# Shaping a nanobody against CheW2

The target is the bacterial chemotaxis protein CheW2: MSSLVRLLGFSLSGQRYALHLDAVDRVISSVEITRLPNAPDIVLGVVNVQGRVLPVFNIRKRFGIPDKEIDLTDHLIIAHTIRRTVILLTDSVNGVIECSEQEVTKTEKIIPGMGYIEGIVKFENGMIFIHDLNQFLSLDEEKALDDALYQ

The starting nanobody, numbered sequentially along its chain, is: QVQLQESGGGLVQAGGSLRLSCAVSGSPSSRLVMDWYRQAPGKQRELVASLLPGGYTSYADSVKGRFTITRDNAKNTVYLQMNSLKPEDTAVYYCHAMEKGPGRGSRGDHYWGQGTQVTVSS

Predicted starting complex, target first:
């Protein structure tokens, strides 16, 4: 069992992505996102989750996907990085996916512009890109977010 | 240390129902990803249902609409309600738990029960 890769699948504009399941705290239905003045462009705003104010990331912008209006059927993935707890806004959450480590094609640093993609899992009907949340924000963006949150 | 004990398996006729239980000790089940797997004779073990912290559930396509995973926090017990059972559901069912990790895949934070046999007759 130590060779298992457990992922939470999600979709953005029909494309499939995933996070390692051990980074995921929970999945909740979309709620109103409150604007955060002076936040980096990659941050949509904040949501209050049981007394914690958590940033919502605009992952569409990072993946080069056109913006869309937030839909009530959208889902929020609450996840953690080594630095903070964050929220991803997704079109849908596709469930838990299990595969072996051998089924994951790791993306080396040789794929330009994809440092935040850790690997690829191929299935009969396409590919799933495994996202590395720890690489999502630059250090400058981390600082800007802190300034916006704790001003 | 997390320990898992399944119960509730047995023989049932097609169309019938069973509820499996997984008693969790050593940690609150609400802080774990709780899963049910099954393994039929001659087949690979497959994920059937998952229950994440916070209540999100996920199901294999073959059981969607028929199986429901739930948690009773007071009893620290996870259930799999299996309705409209088919002979194809015959398998040993395993409870599994996973702790949160560093976000690059867990290594060594997986726990398994001993399994409980479910047999669905025609």
């Amino acid at each position: 069992m130590s060779s298992l890769v457990r992922l939470l699948g999600f979709s953005l504009s029909g494309q499939r992505y995933a996070l390692h399941l051990d980074a995921v705290d929970r999945v909740i239905s979309s709620v109103e996102i409150t604007r955060l003045p002076n936040a980096p462009d990659i941050v949509l705003g904040v949501v209050n989750v049981q007394g914690r104010v958590l940033p919502v990331f605009n992952i569409r912008k990072r993946f080069g996907i056109p913006d869309k209006e937030i839909d009530l059927t959208d889902h929020l993935i609450i996840a953690h990085t080594i630095r903070r707890t964050v929220i991803l806004l997704t079109d849908s959450v596709n469930g838990v996916i299990e595969c072996s480590e051998q089924e994951v094609t790791k993306t080396e640093k040789i794929i330009p512009g994809m440092g935040y993609i850790e690997g690829i899992v191929k299935f009969e009907n396409g590919m799933i890109f495994i996202h590395d949340l720890n690489q999502f924000l630059s250090l400058d963006e981390e600082k800007a977010l802190d300034d916006a949150l704790y001003q | 240390q997390v320990q898992l004990q399944e119960s509730g398996g047995g023989l049932v006729q097609a169309g019938g129902s069973l509820r499996l239980s997984c008693a969790v000790s050593g940690s609150p089940s609400s802080r774990l990803v709780m899963d049910w797997y099954r393994q039929a004779p001659g087949k690979q073990r497959e994920l059937v249902a998952s229950l994440l912290p916070g209540g999100y559930t996920s199901y294999a396509d073959s059981v969607k609409g028929r199986f429901t995973i739930t948690r009773d926090n007071a009893k620290n017990t996870v259930y799999l309600q299996m309705n409209s059972l088919k002979p194809e559901d015959t398998a040993v069912y395993y409870c599994h738990a996973m702790e949160k990790g560093p976000g690059r895949g867990s290594r060594g934070d997986h726990y398994w029960g001993q399994g409980t046999q479910v047999t669905v007759s025609s």

Every structure and every effect on binding described here comes from computation, not from an experiment.

## The CDR2 face and the CDR3 loop

Q: What happens to binding of CheW2 when the binder carries Tyr56Phe?

A: Binding is predicted to deteriorate. In CDR2, Tyr56 rests against target Val27, Val93 and Gly95 and hydrogen-bonds to the backbone of the last two. Phenylalanine keeps the ring but lacks the hydroxyl, and the mutant cannot be placed reliably, suggesting that the hydroxyl helps here. The starting design remains the incumbent, the best so far and the basis for the next mutant.

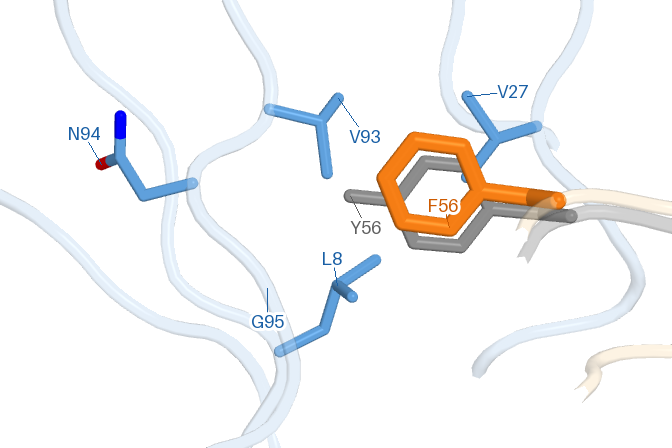
Tyr56Phe beside target Val27, Val93 and Gly95, with the old side chain gray, the new one orange and target residues blue. Throughout, dashed lines are the polar contacts of just the one model drawn; the description keeps to bonds found in a majority of the models.

Q: Would the Gly105Lys mutant bind more weakly than the incumbent, or more strongly?

A: More weakly, the prediction says. The backbone of Gly105, in CDR3, hydrogen-bonds to target Asp22. A lysine might seem a natural partner for that acid, but no dependable complex emerges. The loop may need glycine's flexibility to present its backbone.

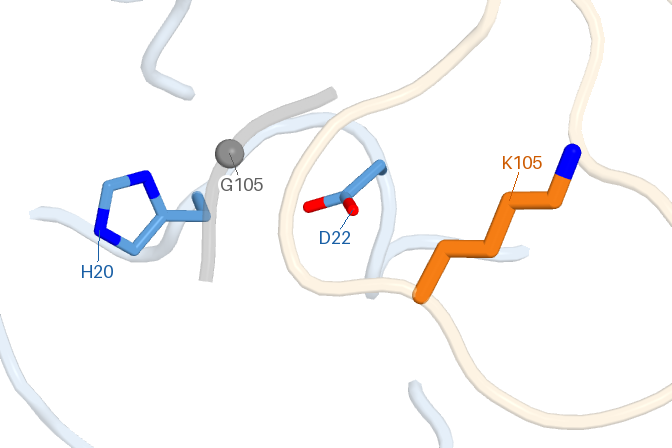
Gly105Lys, laid onto the incumbent's pose, near target His20 and Asp22.

Q: Does Ser58Gly + Arg104Tyr cost us anything in binding?

A: Yes, much of the predicted binding is lost. Ser58 in CDR2 lies against target Gly95 and Val96 and hydrogen-bonds to the Val96 backbone, while Arg104 in CDR3 forms a salt bridge with target Asp132. The mutations remove a hydroxyl and a positive charge. The mutant's placement is uncertain, and either loss could be responsible.

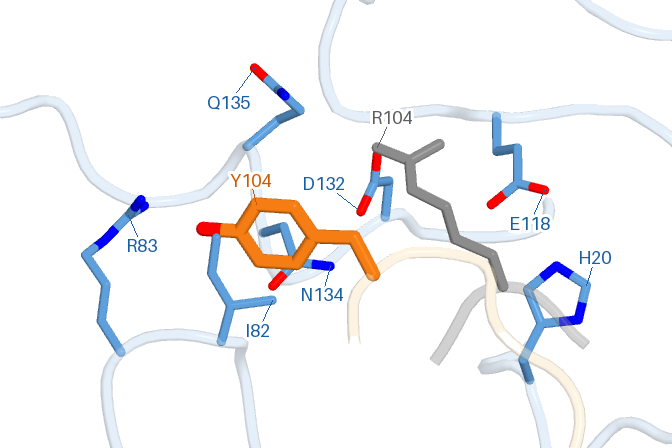
Arg104Tyr, overlaid on the incumbent's pose, with target Ile82, Arg83 and Asp132.

Q: If the binder carried Ser50Trp, would its binding get stronger?

A: No, it is expected to weaken greatly. The small Ser50 of CDR2 sits against Val96 on a target strand. With tryptophan there is no convincing fit, probably because the large ring needs more room than this close approach allows.

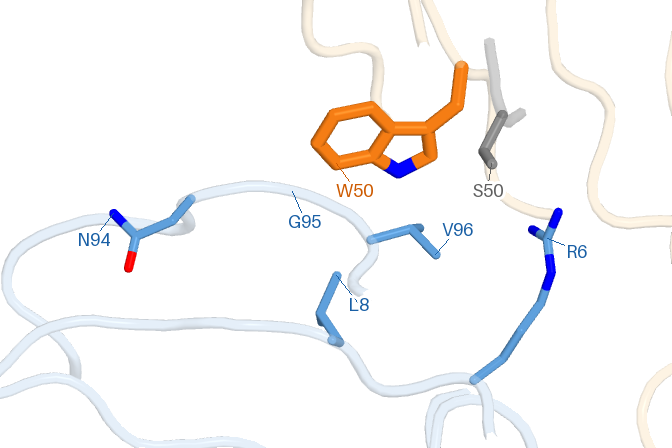
Ser50Trp with target Arg6, Leu8 and Val96.

Q: How does Gly103Tyr alter the way the binder recognises CheW2?

A: Predicted recognition worsens sharply. Gly103 is another CDR3 glycine whose backbone hydrogen-bonds to target Asp22. The tyrosine's contacts cannot be established, but a bulky side chain could crowd the loop or restrict the backbone angles that this bond requires.

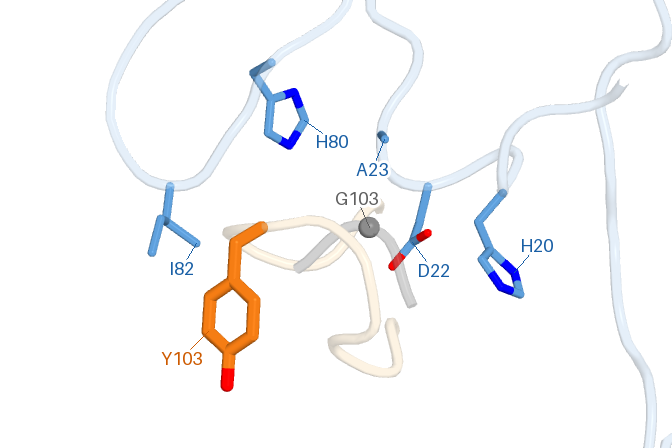
Gly103Tyr, superimposed on the incumbent's pose, near target Asp22, His80 and Ile82.

Q: What happens to binding with Tyr56Phe + Gly103Pro?

A: Computed binding deteriorates, and the mutant has no reliable pose. Tyr56Phe, which removes a hydroxyl near the target backbone, is already unfavorable alone. Proline stiffens the loop and lacks the amide hydrogen that Gly103 could offer target Asp22, although its own share of the loss is unknown.

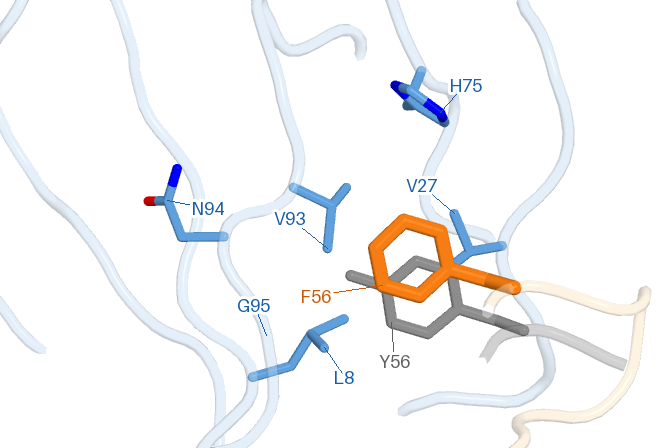
Tyr56Phe from the double mutant, with target Val27, His75, Val93 and Gly95.

Q: Would Asp35Tyr + Leu52Ile + His110Asp bind more weakly than the incumbent, or more strongly?

A: Far more weakly, by prediction. Asp35 in CDR1 forms a salt bridge with target Arg6, His110 in CDR3 grazes the same arginine, and Leu52 in CDR2 leans on target Leu21. No trustworthy arrangement is found for the mutant. Losing the salt bridge is a plausible cause, but the three mutations are not tested separately.

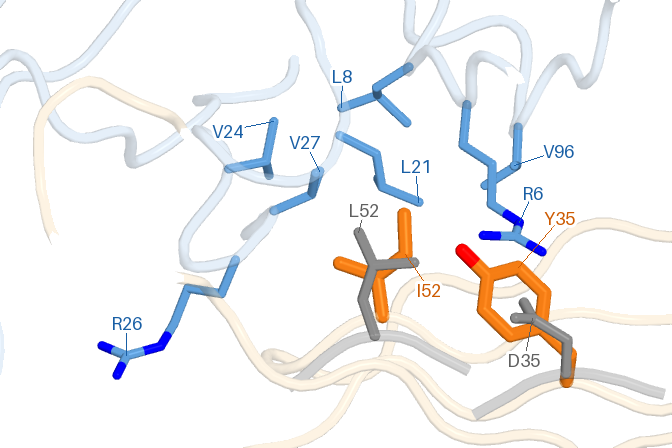
Leu52Ile and Asp35Tyr with target Arg6, Leu8 and Leu21.

Q: Does Tyr56Met + Ser106Tyr + His110Glu cost us any binding?

A: Yes, modelled binding falls. Methionine gives up both the ring and the hydroxyl of Tyr56. In CDR3, Ser106 and His110 only brush target Asp22 and Arg6, respectively. Position 56 thus has the most to lose, but the new contacts are too uncertain to assign blame.

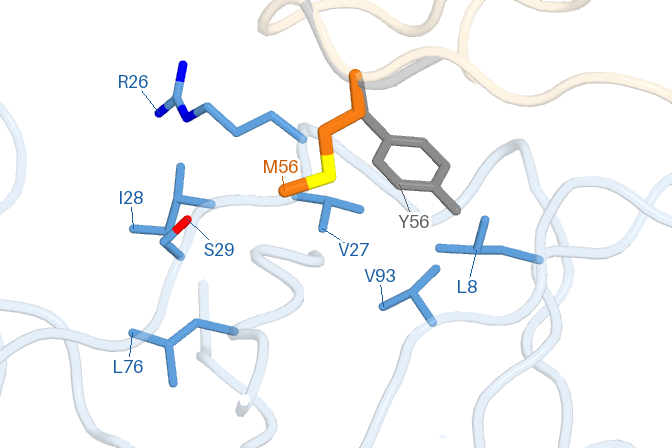
Tyr56Met, laid onto the incumbent's pose, near target Arg26, Val27 and Val93.

Q: If the binder carried Ser50Asn + Gly103Ser, would it bind more strongly?

A: No, binding is predicted to weaken instead. Both residues grow modestly, one against target Val96 and the other beside target Asp22, and no clear binding mode results. The loss is milder than with tryptophan at 50 or tyrosine at 103, consistent with limited room at these sites. The starting design is still the incumbent.

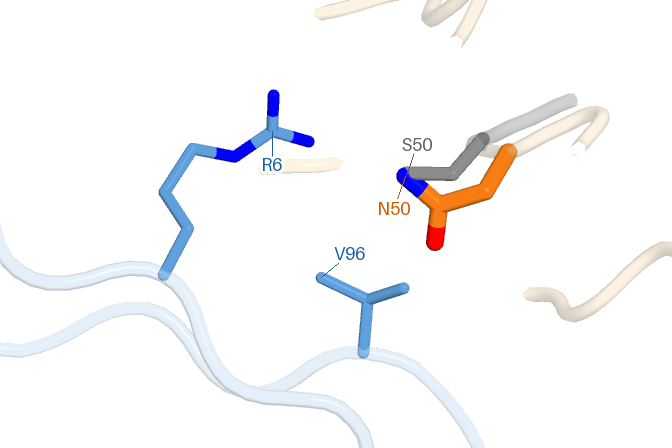
Ser50Asn with target Arg6 and Val96.

## The base of CDR3 and target Arg6

Q: How does Met98Glu alter recognition of CheW2?

A: Predicted recognition improves, and this mutant becomes the incumbent. Binder Met98 lies against target Leu21 and Asp22, whereas the glutamate forms a salt bridge with target Arg6. That pairing appears to outweigh the nearby negative charge of Asp22.

The loop also adjusts. Binder Lys100 leaves target Asp25 and His80 to hydrogen-bond with the backbone of target Leu21 and Val24, and binder Gly101 loses its backbone bond to Asp22. The gain may therefore reflect more than the new salt bridge.

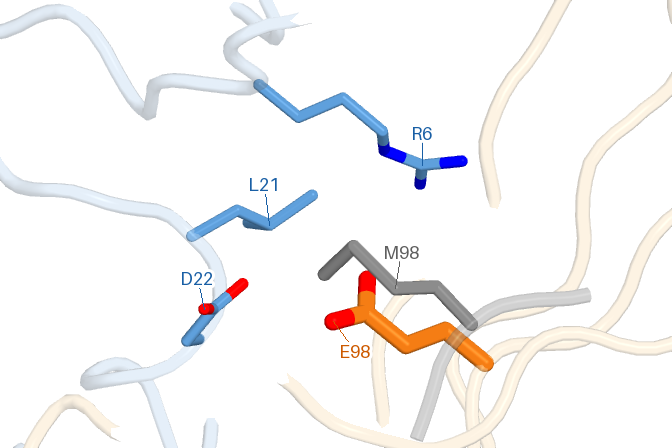
Met98Glu with target Arg6, Leu21 and Asp22.

Q: What happens to binding when this incumbent takes on His96Asp + Glu98Tyr?

A: Binding is expected to deteriorate severely. Tyrosine cannot keep the salt bridge from binder Glu98 to target Arg6, and the complex becomes ill-defined. An acid at binder position 96, where histidine only skims that arginine, does not rescue it. The exact placement of the charge may matter.

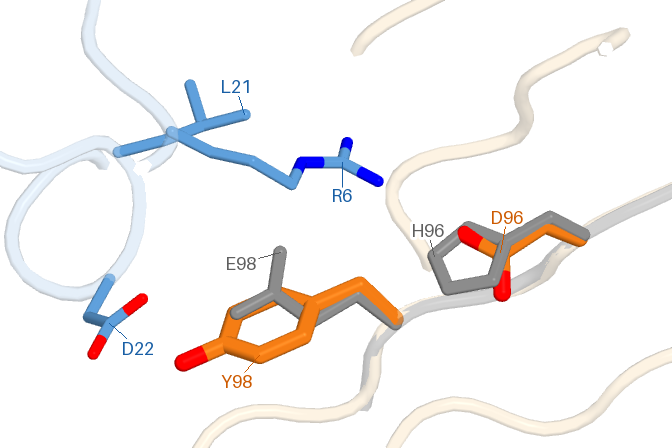
Glu98Tyr and His96Asp, overlaid on the incumbent's pose, near target Arg6, Leu21 and Asp22.

## Around position 56 and along CDR3

Q: Would Gly55Asp + Tyr56Phe bind more weakly than the incumbent, or more strongly?

A: More strongly, according to the prediction, so both mutations carry forward. Phe56 loses the hydrogen bonds to the target backbone but keeps its ring against target Val27, Val93 and Gly95, and also meets target His75. Position 55 has no lasting contact before or after.

Tyr56Phe alone is unfavorable in the starting design, so Asp55 or the presence of binder Glu98 may tip the balance. The contacts do not settle which.

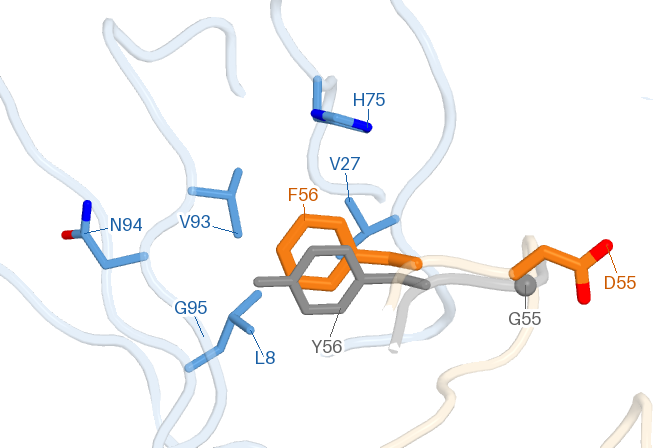
Tyr56Phe and Gly55Asp with target Val27, His75, Val93 and Gly95.

Q: Does Phe56Tyr + Gly108Ser + Asp109Thr cost us anything?

A: No, it gains predicted binding and becomes the incumbent. The restored tyrosine again hydrogen-bonds to the backbone of target Val93 and Gly95 while keeping the His75 contact. In CDR3, Ser108 now lightly touches target Asp22, and position 109 still has no steady partner. The recovered bonds are an appealing explanation, though the loop mutations may also contribute.

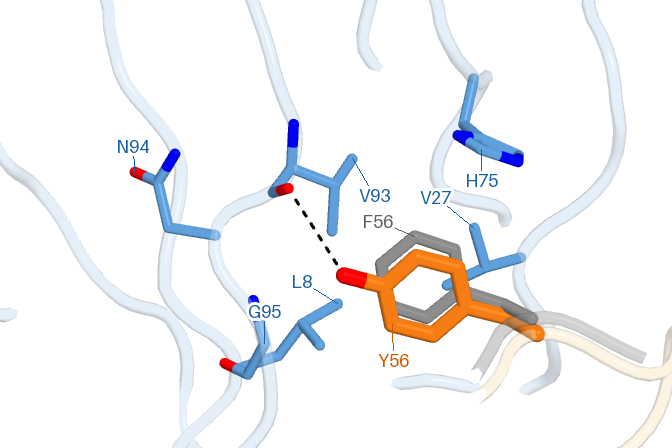
Phe56Tyr with target Val27, His75, Val93 and Gly95.

Q: If the binder carried Leu52Thr + Gly54Thr + Arg104Tyr, would binding get stronger?

A: No, computed binding weakens greatly. In this incumbent, Arg104 lies along the target loop of Ile82, Arg83 and Arg84. Binder Leu52 and Gly54 make only glancing contacts, including with target Val27. The mutant cannot be positioned with confidence. Arg104Tyr appears in another large loss here, but again in company, so the branched threonines could also be at fault.

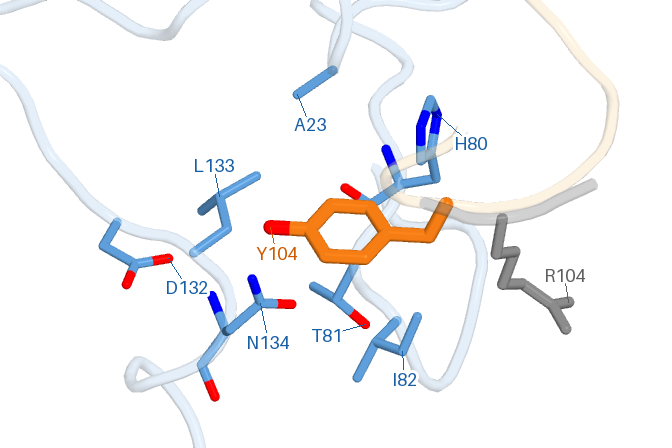
Arg104Tyr, superimposed on the incumbent's pose, near target His80, Thr81, Ile82 and Asp132.

## The neighborhood of target Arg6

Q: How does His96Tyr alter the way the binder recognises CheW2?

A: Modelled recognition becomes much worse. Where binder His96 scarcely reaches target Arg6, tyrosine presses against it and hydrogen-bonds to it. Binder Ser108 also gains a hydrogen bond to target Asp22. However, binder Glu98 now sits close to the like charge of Asp22, and binder Ser58 loses its packing against target Val96. These shifts do not clearly explain so large a loss, and they show that added contacts need not improve a design.

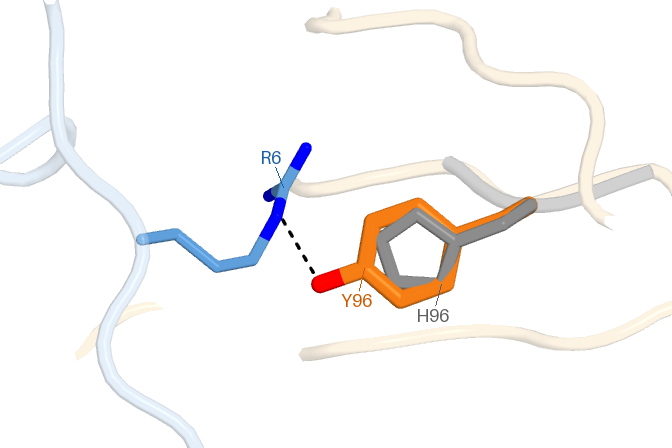
His96Tyr beside target Arg6.

Q: What happens to binding with Ser29Ala + Gly54Asp + Glu98Tyr?

A: Predicted binding drops steeply, leaving no credible pose. Binder Ser29 in CDR1 has no steady contact, and Gly54 just grazes target Arg26 and Val27. As in the earlier mutant containing Glu98Tyr, the charge that pairs with target Arg6 is removed. That shared loss is suggestive, though neither mutant isolates it.

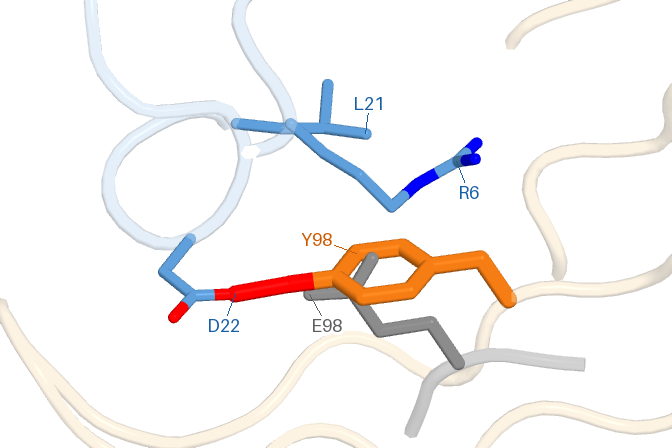
Glu98Tyr with target Arg6, Leu21 and Asp22.

## The CDR3 tip and the target loop at Ile82

Q: Would Arg104Lys bind more weakly than the incumbent, or more strongly?

A: Probably neither; the two are predicted to be roughly equal, and the incumbent keeps its arginine. Arginine lies along target Ile82, Arg83 and Arg84, while lysine contacts Thr81, Ile82 and Arg83 and hydrogen-bonds to the Ile82 backbone. Either long, positively charged side chain seems to suit this loop.

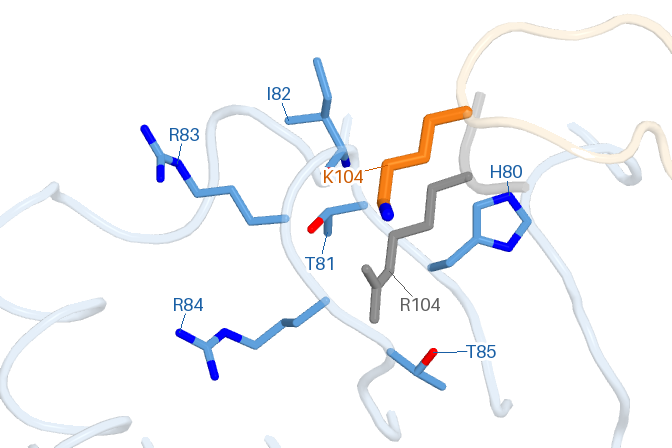
Arg104Lys with target Thr81, Ile82, Arg83 and Arg84.

Q: Does Gly54Ala + Lys100Ile + Arg104Phe cost us any binding?

A: Yes, the expected loss is large. The binder shifts on the target, and none of the new residues holds a steady contact. Gone are the bonds from Lys100 to the backbone of target Leu21 and Val24, its contact with Asp22, and the hold of Arg104 on the target loop. Replacing both basic residues with hydrophobic ones plausibly unseats CDR3, although Ala54 may play a part.

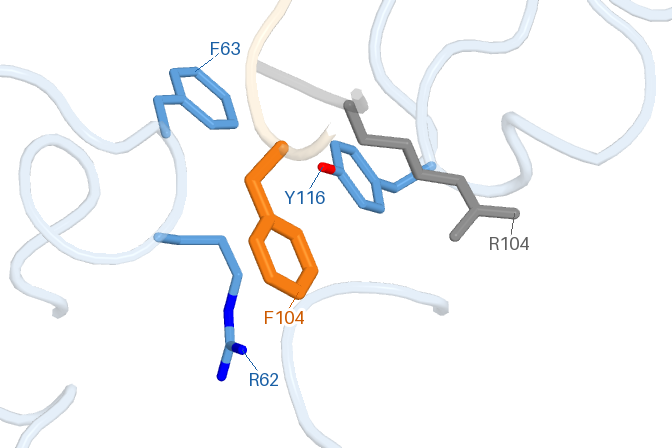
Arg104Phe, with the old binder laid onto the new pose, shown with target Arg62, Phe63 and Tyr116.

## The whole interface

The best design carries Gly55Asp + Met98Glu + Gly108Ser + Asp109Thr. It is predicted to bind far better than the starting design, and its interface is modelled with confidence.

Its sequence is: QVQLQESGGGLVQAGGSLRLSCAVSGSPSSRLVMDWYRQAPGKQRELVASLLPGDYTSYADSVKGRFTITRDNAKNTVYLQMNSLKPEDTAVYYCHAEEKGPGRGSRSTHYWGQGTQVTVSS

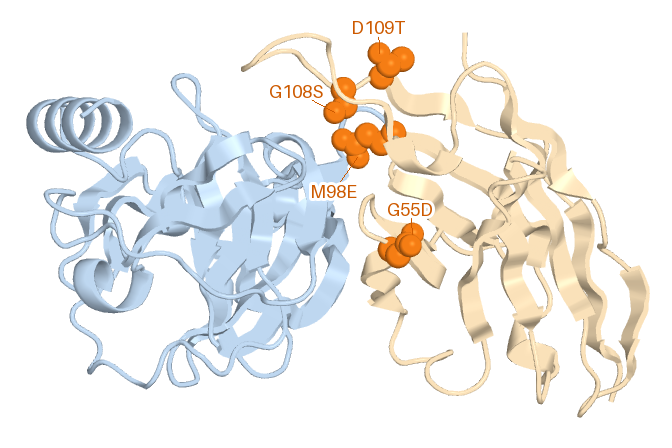
The final complex, with CheW2 pale blue, the binder pale orange and the side chains that differ from the start as orange spheres.

The predictions favor acids at binder positions 35 and 98, both paired with target Arg6. Beside them, framework Tyr37 hydrogen-bonds to Arg6 and to the target's own Glu98. Along the target strand from Val93 to Val96, the favored design uses Tyr56 for both its ring and its backbone hydrogen bonds, with small serines at 50 and 58. Framework Leu47 also covers target Val96, and binder Pro53 rests on target Arg26.

In CDR3, the favored arrangement has Lys100 reaching the backbone of target Leu21 and Val24, and arginine or lysine at 104 against the target's Ile82 loop. The predictions argue against bulky rings at binder positions 50 and 96, against replacing the glycines at 103 and 105, and, on the evidence of combined mutations only, against trading the charged side chains at 35, 98, 100 and 104 for aromatic or hydrophobic ones.